The target is a cell wall-binding repeat-containing protein, possibly a single domain of it.

Target sequence: MRSGIVYIASGENYPDALSASAAAVQEYAPVFLVTKNSIPDATKAVLSSFKPLRIVVLGGPNTISDAVVSEIGQYLRP

Starting minibinder: SKKEFKKAKKAYKEIAPVAKKYAKKIEKKFKNPPEIMRLIDEVYKLQREFLKEQKKILKKYGVSSKSYERFVMKKSGPANELA

In silico complex, binder last:
Amino acid sequence: MRSGIVYIASGENYPDALSASAAAVQEYAPVFLVTKNSIPDATKAVLSSFKPLRIVVLGGPNTISDAVVSEIGQYLRP
Amino acid sequence: SKKEFKKAKKAYKEIAPVAKKYAKKIEKKFKNPPEIMRLIDEVYKLQREFLKEQKKILKKYGVSSKSYERFVMKKSGPANELA
């Protein structure tokens, strides 16, 4: 059921991320929520459980900071 | 093409409020999360429900899903892929 792919969006661009996520749904890739400067605890928990092989982060550094992108990468399956 | 871009723009005006409604439902799940596996399943279910509504609207305006996704991705800015 799970494809090993996760999409990440912030609340500000989440509606557009959903519209862009049709391929994600066909690949069973959920879209998870972060903020610009932090990963919510619920999102950390789902990332730890999902253990993604590939992560697609939607938006530039003004939407999701480089620090958050770097932290997200730590959840990739080794 | 300019013709597909104009159709996507018209479709976007109808799709965007629906996308916002579903986005709010999903955001609520992350603020008051159920158990982890249920959260993943509920997010996925809402994504699929939204996709069905989006496809109906895209068909109405004669816009392919791929063209519409490209239109929206241009609006969202760059994406980073991590592997």

All structures and outcomes here are computed from modelled complexes, and none is measured.

The starting binder has three helices and a short terminal strand. Helix 1 runs past target Y14, P15 and L18 to F32 and L33. Helix 2 meets target V46, Y28 and S19, while helix 3 rests against target D16, S19 and A20. The strand pairs, backbone to backbone, with target I55 and V57.

## Design 1

Q: Would I36V, Y44F, P78F and L82M leave the binder holding the target any differently from the start?

A: Yes, more strongly, by prediction, and all four carry forward. On the binder's strand, M82 keeps leucine's contacts and also reaches target I72 and G73. In the preceding loop, F78 keeps the backbone hydrogen bond to target G59 and lies against G59 and G60. In helix 2, F44 adds target P30 and F50, while V36 matches isoleucine's contacts. Broader nonpolar contact probably helps, though no substitution can be credited alone.

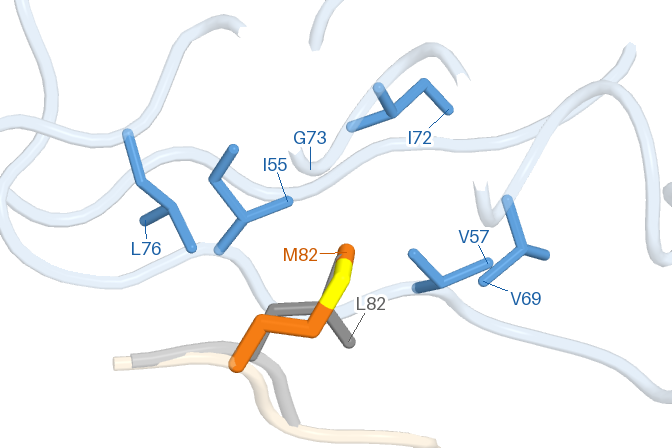
L82M near target I55, V69, I72 and G73, with the old side chain gray, the new one orange and target residues blue. Throughout, dashed lines are the polar contacts of just the one model drawn; some don't hold up in repeat predictions, and the text doesn't count them.

## Design 2

Q: Would you keep or drop V43P with F50Y?

A: Drop it; predicted binding suffers greatly, and no reliable pose emerges. Binder V43 only grazed target V31, but proline there could disrupt helix 2. Binder F50 lay against target L18 and S19, where an added hydroxyl may not fit. Either could be responsible.

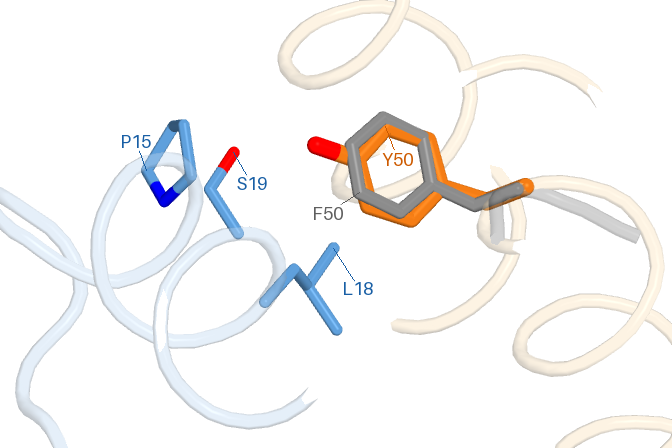
F50Y, laid onto the earlier design's pose, near target P15, L18 and S19.

## Design 3

Q: Could you tell me whether L51M with F78Y is likely to hurt the interaction?

A: No, it is predicted to stay about the same, and neither is kept. In helix 2, M51 touches target A22 as leucine did. Binder Y78 preserves the ring's contacts with target G59 and G60, so its hydroxyl seems to add little.

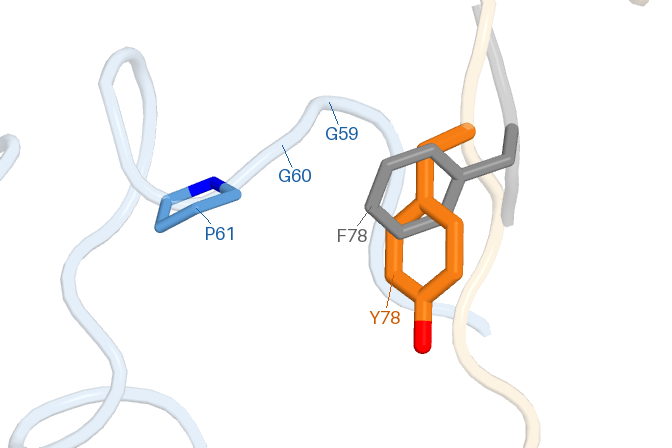
F78Y beside target G59, G60 and P61.

## Design 4

Q: Would you expect P33N and M73I to loosen the binder's hold?

A: No, the computed hold is essentially unchanged, and the pair is set aside. Binder loop residue 33 largely lets go of target A42. In helix 3, I73 only brushes target A20, whereas methionine met both A20 and L58. These contacts appear dispensable.

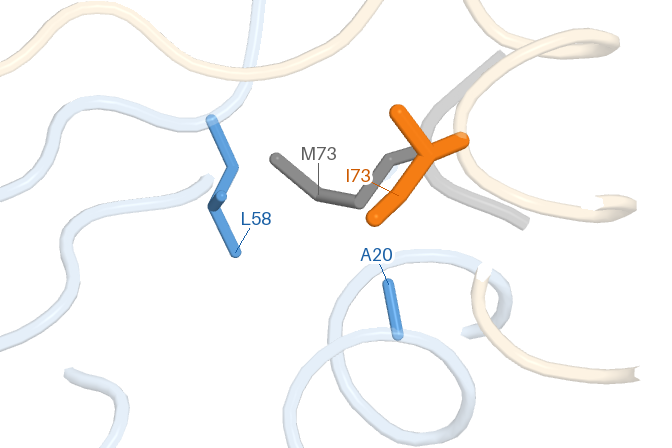
M73I near target A20 and L58.

## Design 5

Q: Would swapping the best design so far for the K29F, E81D variant improve our hit?

A: Yes, it is a predicted improvement, and both stay. Binder residue 29, in helix 1, has no lasting target contact before or after. On the strand, D81 keeps the salt bridge to target R54 but leaves V56, while binder N80 gains target V69. The shorter acid may seat the strand better, although an indirect effect of F29 is also possible.

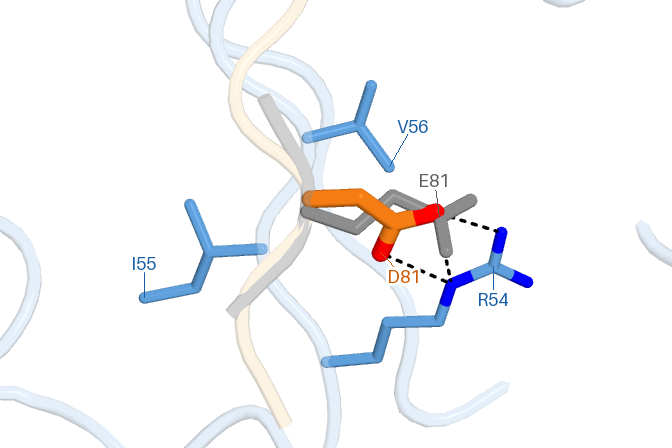
E81D beside target R54, I55 and V56.

## Design 6

Q: Would Q54E and D81E change how the binder holds the target?

A: Yes, it is predicted to hold more weakly, so both are dropped. In helix 2, E54 still hydrogen-bonds to target S19 but loses the bond to its backbone, plausibly because glutamate lacks glutamine's amide donor. Binder E81 also loses the salt bridge to target R54 in this model.

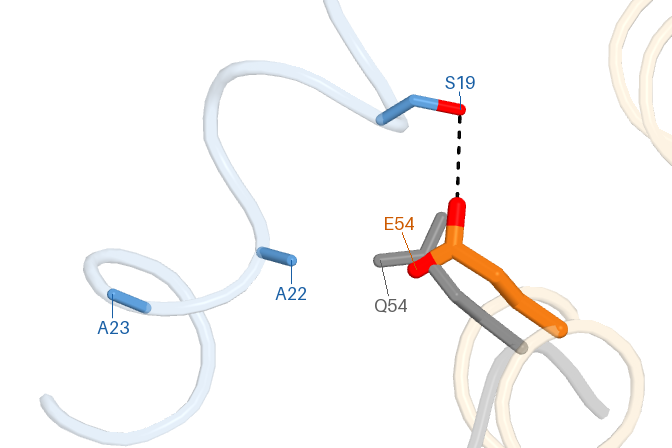
Q54E near target S19, A22 and A23.

## Design 7

Q: Is the E69W, M73L, K75H, F78W variant one to keep or drop?

A: Drop it; modelled binding suffers. In helix 3, W69 adds target A20 to A23 and A24, L73 withdraws from target A20 and L58, and H75 stays as marginal as lysine. Binder W78 keeps its backbone bond but no longer lies against target G59 and G60. That surface may suit a single ring, as in phenylalanine or tyrosine.

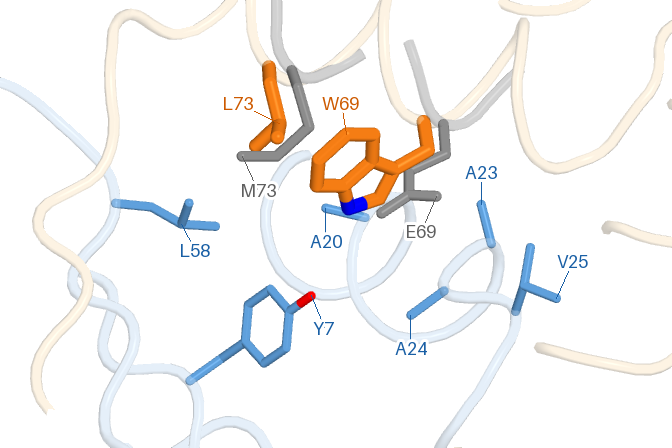
E69W and M73L near target A20, A23, A24 and L58.

## Design 8

Q: Are I26T and Y68Q likely to hurt the interaction?

A: No, the prediction is about the same, and neither is adopted. In helix 1, the smaller T26 keeps target Y14 but loses L18. In helix 3, Q68 hydrogen-bonds to target S19, which tyrosine only skimmed. The loss and gain may cancel, or both may be minor.

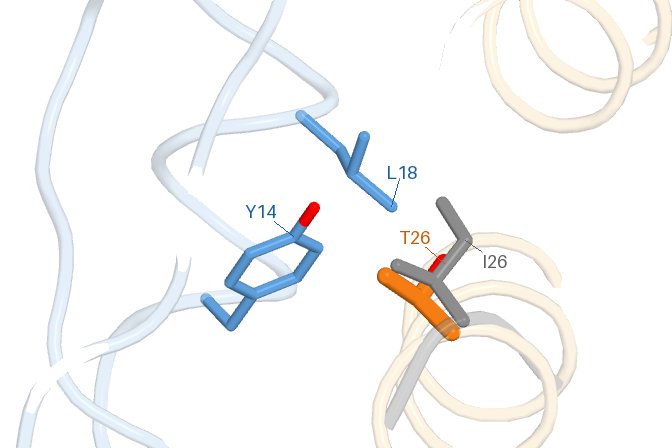
I26T beside target Y14 and L18.

## Design 9

Q: Would you expect E69T and M82F to loosen the hold?

A: Yes, it loosens in the model, and both are discarded. Binder T69 trades target A23 and A24 for A20. Binder F82 retains target V69 but loses I55, including the backbone hydrogen bond, and G73. A rigid ring probably fits between the target's strand and helix less readily than flexible methionine.

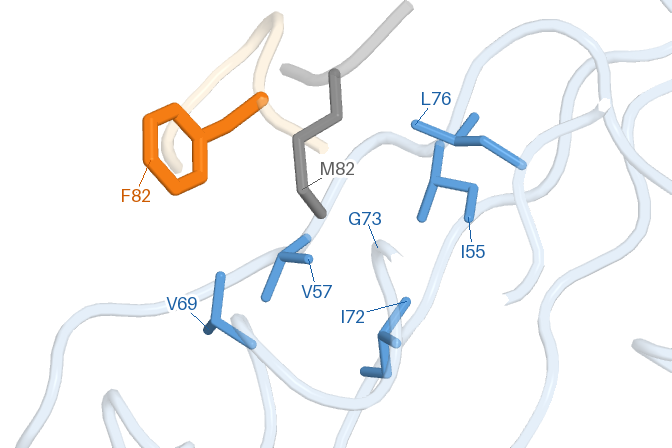
M82F among target I55, V69, I72 and G73.

## Design 10

Q: Would switching to F30H and V36H improve our hit?

A: No, it is a predicted setback and is not kept. In helix 1, H30 stays against target F32 and L33 and bonds to the L33 backbone, but loses T43. In helix 2, H36 keeps target A45 and loses V46. The new hydrogen bond may not repay placing polar rings on this largely hydrophobic patch.

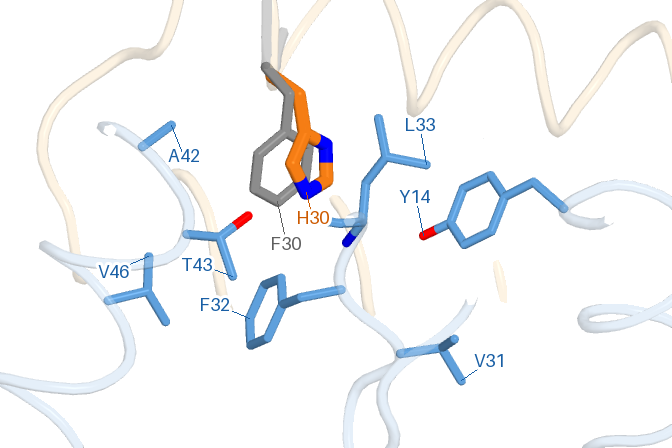
F30H near target F32, L33 and T43.

## Design 11

Q: Would I15T and M82W bind any differently from the best design so far?

A: Yes, more weakly, by prediction, so neither carries forward. In helix 1, T15 gives up a faint contact with target S19. Binder W82 moves to target L58, abandoning V69, G73 and the backbone pairing with I55, and binder Q47 loses its bond to target A29. As with phenylalanine, a bulky ring at 82 seems to unseat the strand's end.

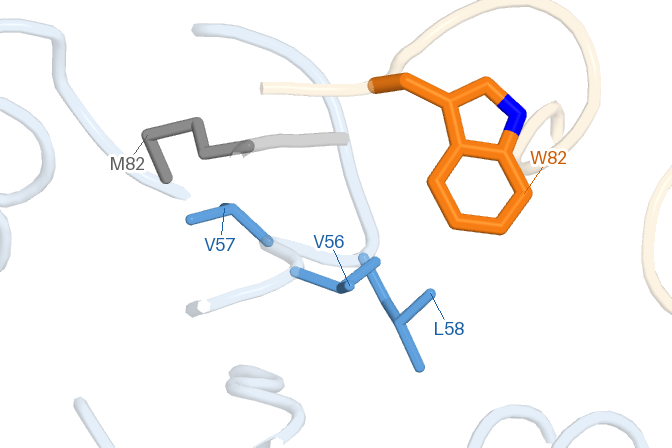
M82W, with the old binder laid onto the new pose, near target V56, V57 and L58.

## Design 12

Q: Would you keep or drop I15M, A23P, S76D and A79R together?

A: Drop them; computed binding suffers. Binder M15 remains peripheral, and P23 keeps target Y14 and P15, though proline may strain helix 1. In helix 3, D76 presses an acid against target D16. On the strand, R79 gains target V56 and L58 but approaches the positive R54. Repulsion at either site could contribute.

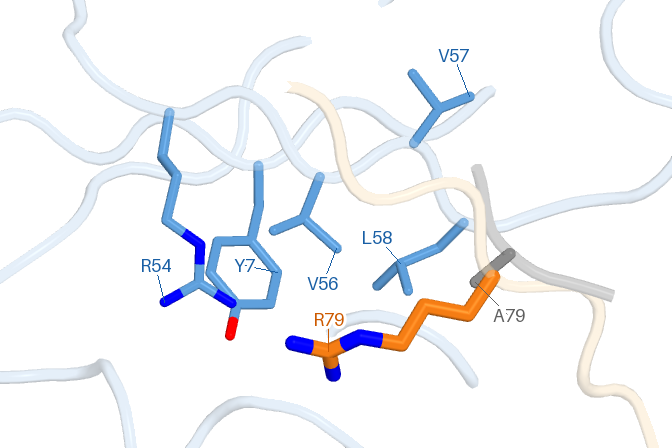
A79R near target R54, V56 and L58.

## Design 13

Q: Could you say whether E27N with D81E is likely to hurt?

A: Yes, it is predicted to hurt badly, and the pair is dropped. Yet N27, in helix 1, still touches target L33, and binder E81 keeps the salt bridge to target R54 while regaining V56. Elsewhere, binder F44 loses target F50 and binder Q47 loses its bond to target A29. The local contacts don't explain so large a decline.

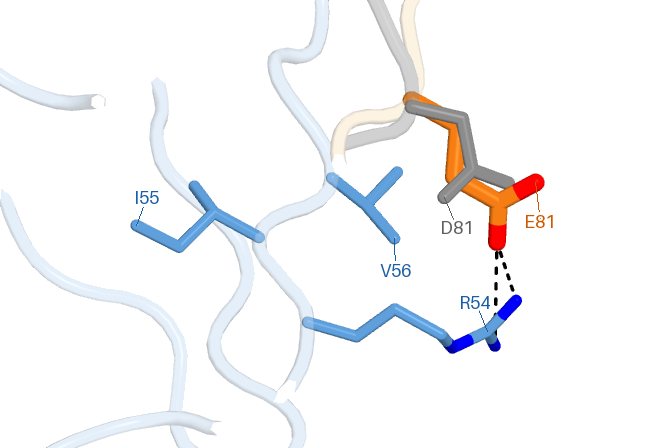
D81E beside target R54, I55 and V56.

## Design 14

Q: Would you expect E69A and D81F to loosen the binder's grip?

A: Yes, the predicted grip loosens, and neither stays. Binder A69 keeps target A23 but loses A24. Binder F81 rests against target V56 and cannot form a salt bridge with R54. Nonpolar contact seems a poor replacement for that charge pair, though position 69 may share the cost.

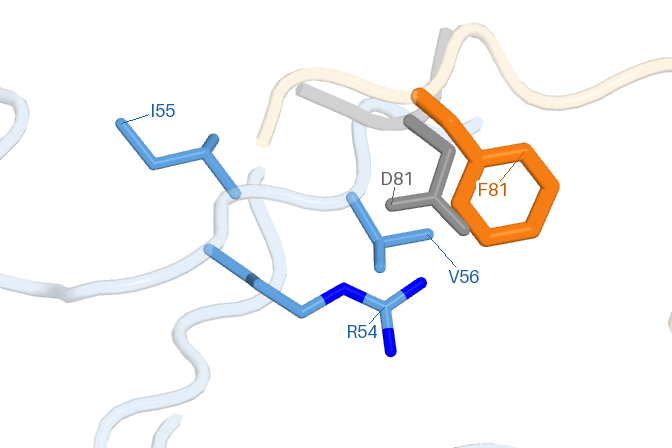
D81F beside target R54, I55 and V56.

## Design 15

Q: Would swapping in I40L and S76V improve our hit?

A: Yes, the predicted improvement is large, and both carry forward. In helix 2, L40 keeps target V46 and also reaches F32. In helix 3, serine only grazed target D16, whereas V76 sits against target L58. Binder R48 and L51 also gain target E27 and Q26, respectively. Fuller hydrophobic contact on separate patches is a plausible reason, with each substitution's share unknown.

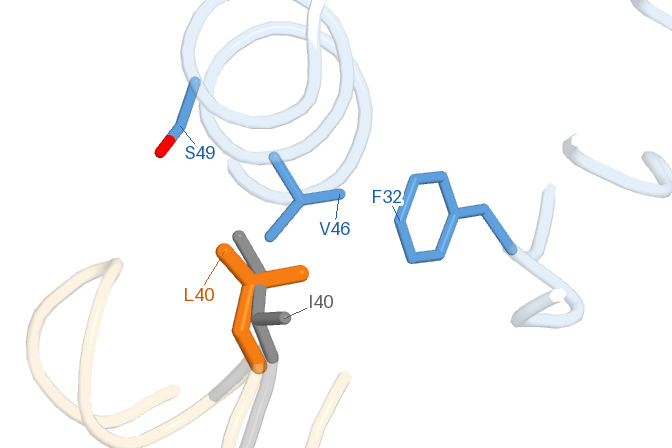
I40L near target F32, V46 and S49.

## Design 16

Q: Would A19V and L39F make any difference to binding?

A: Yes, it is predicted to be far weaker, so both are rejected. In helix 1, V19 adds target L18 to P15. In helix 2, F39 adds target A42 to V46. Meanwhile, binder R48 and L51 lose target E27 and Q26. Extra bulk in already snug places may push the helices out of position.

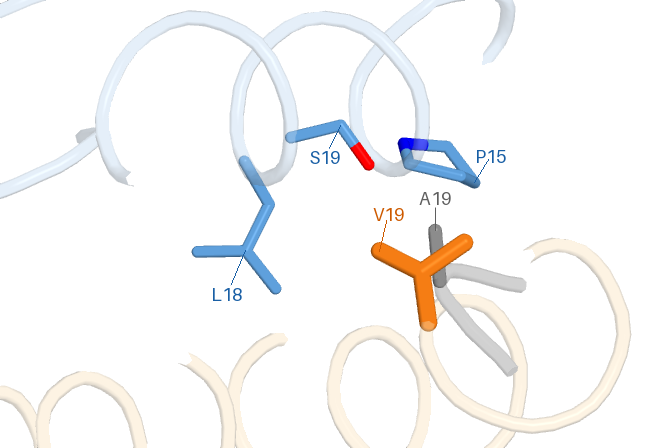
A19V near target P15, L18 and S19.

## Design 17

Q: Keep or drop the E27L, F30L, K55L, A79V variant?

A: Drop it; modelled binding suffers greatly. Binder L27 keeps target Y14 and L33, while L30 keeps target F32 but exchanges L33 for Y14. Binder residues 55 and 79 have little target contact either way. Losing the ring at 30 may disturb nearby packing, since binder L39 also leaves target V46, but the cause is not isolated.

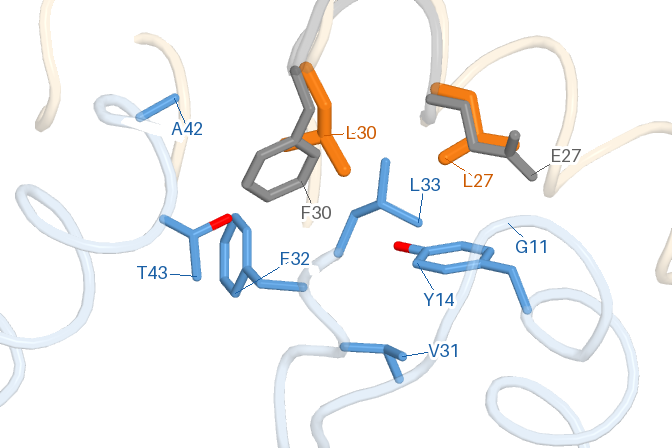
F30L and E27L near target Y14, F32 and L33.

## Design 18

Q: Are V36W, Q47Y, R48H and V76L likely to hurt the interaction?

A: Yes, they are predicted to hurt it, and none is kept. Binder Y47 forms new backbone-directed hydrogen bonds to target S21 and E27, but forfeits glutamine's bonds to A29 and V31. Binder W36 trades target V46 for S49, H48 moves from target E27 to Y28, and L76 adds target N13 and D16 to L58. The new contacts apparently fail to make up for those displaced.

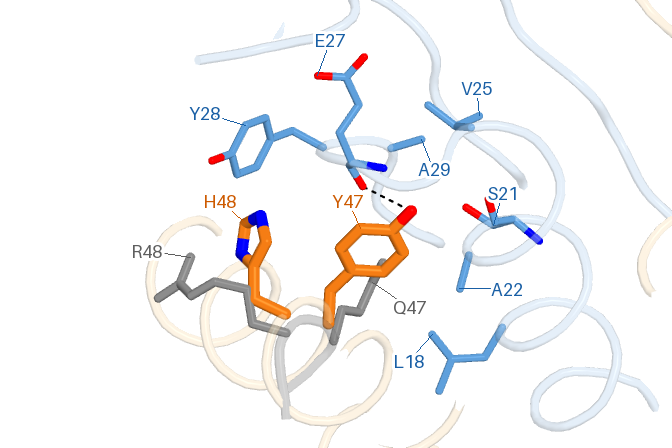
Q47Y and R48H near target S21, E27, Y28 and A29.

## The overall best

Design 15 is the best, with a confidently modelled interface and far stronger predicted binding than the start. It carries K29F, I36V, I40L, Y44F, S76V, P78F, E81D and L82M.

Final sequence: SKKEFKKAKKAYKEIAPVAKKYAKKIEKFFKNPPEVMRLLDEVFKLQREFLKEQKKILKKYGVSSKSYERFVMKKVGFANDMA

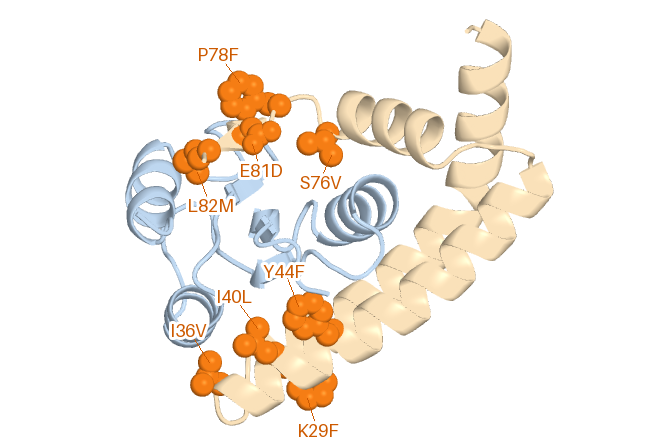
The whole final complex, with the target pale blue, the binder pale orange and side chains that differ from the start as orange spheres.

## What this target wants

Because substitutions came in groups, preferences at single positions are inferences. The predictions favor closely fitted nonpolar side chains: binder F30, V36, L39 and L40 over target F32, L33 and V46; binder F44 against target P30 and F50; and binder F50 against target L18 and S19. Binder position 19 seems best left small beside target P15, while V76 suits target L58 and a single aromatic ring at 78 suits target G59 and G60.

The favored polar anchors are binder Q47, bonding to the backbone of target A29 and V31, and binder Q54, bonding to target S19. On the paired strand, the predictions favor aspartate at 81 facing target R54, and flexible methionine at 82 between target I55 and V69.

They weigh against prolines within helices, like charges near target D16 or R54, large rings at binder 36 or 82, and added bulk at 19 and 39 together. Every design replacing binder E27 or E69 also has weaker predicted binding, for reasons that remain unclear.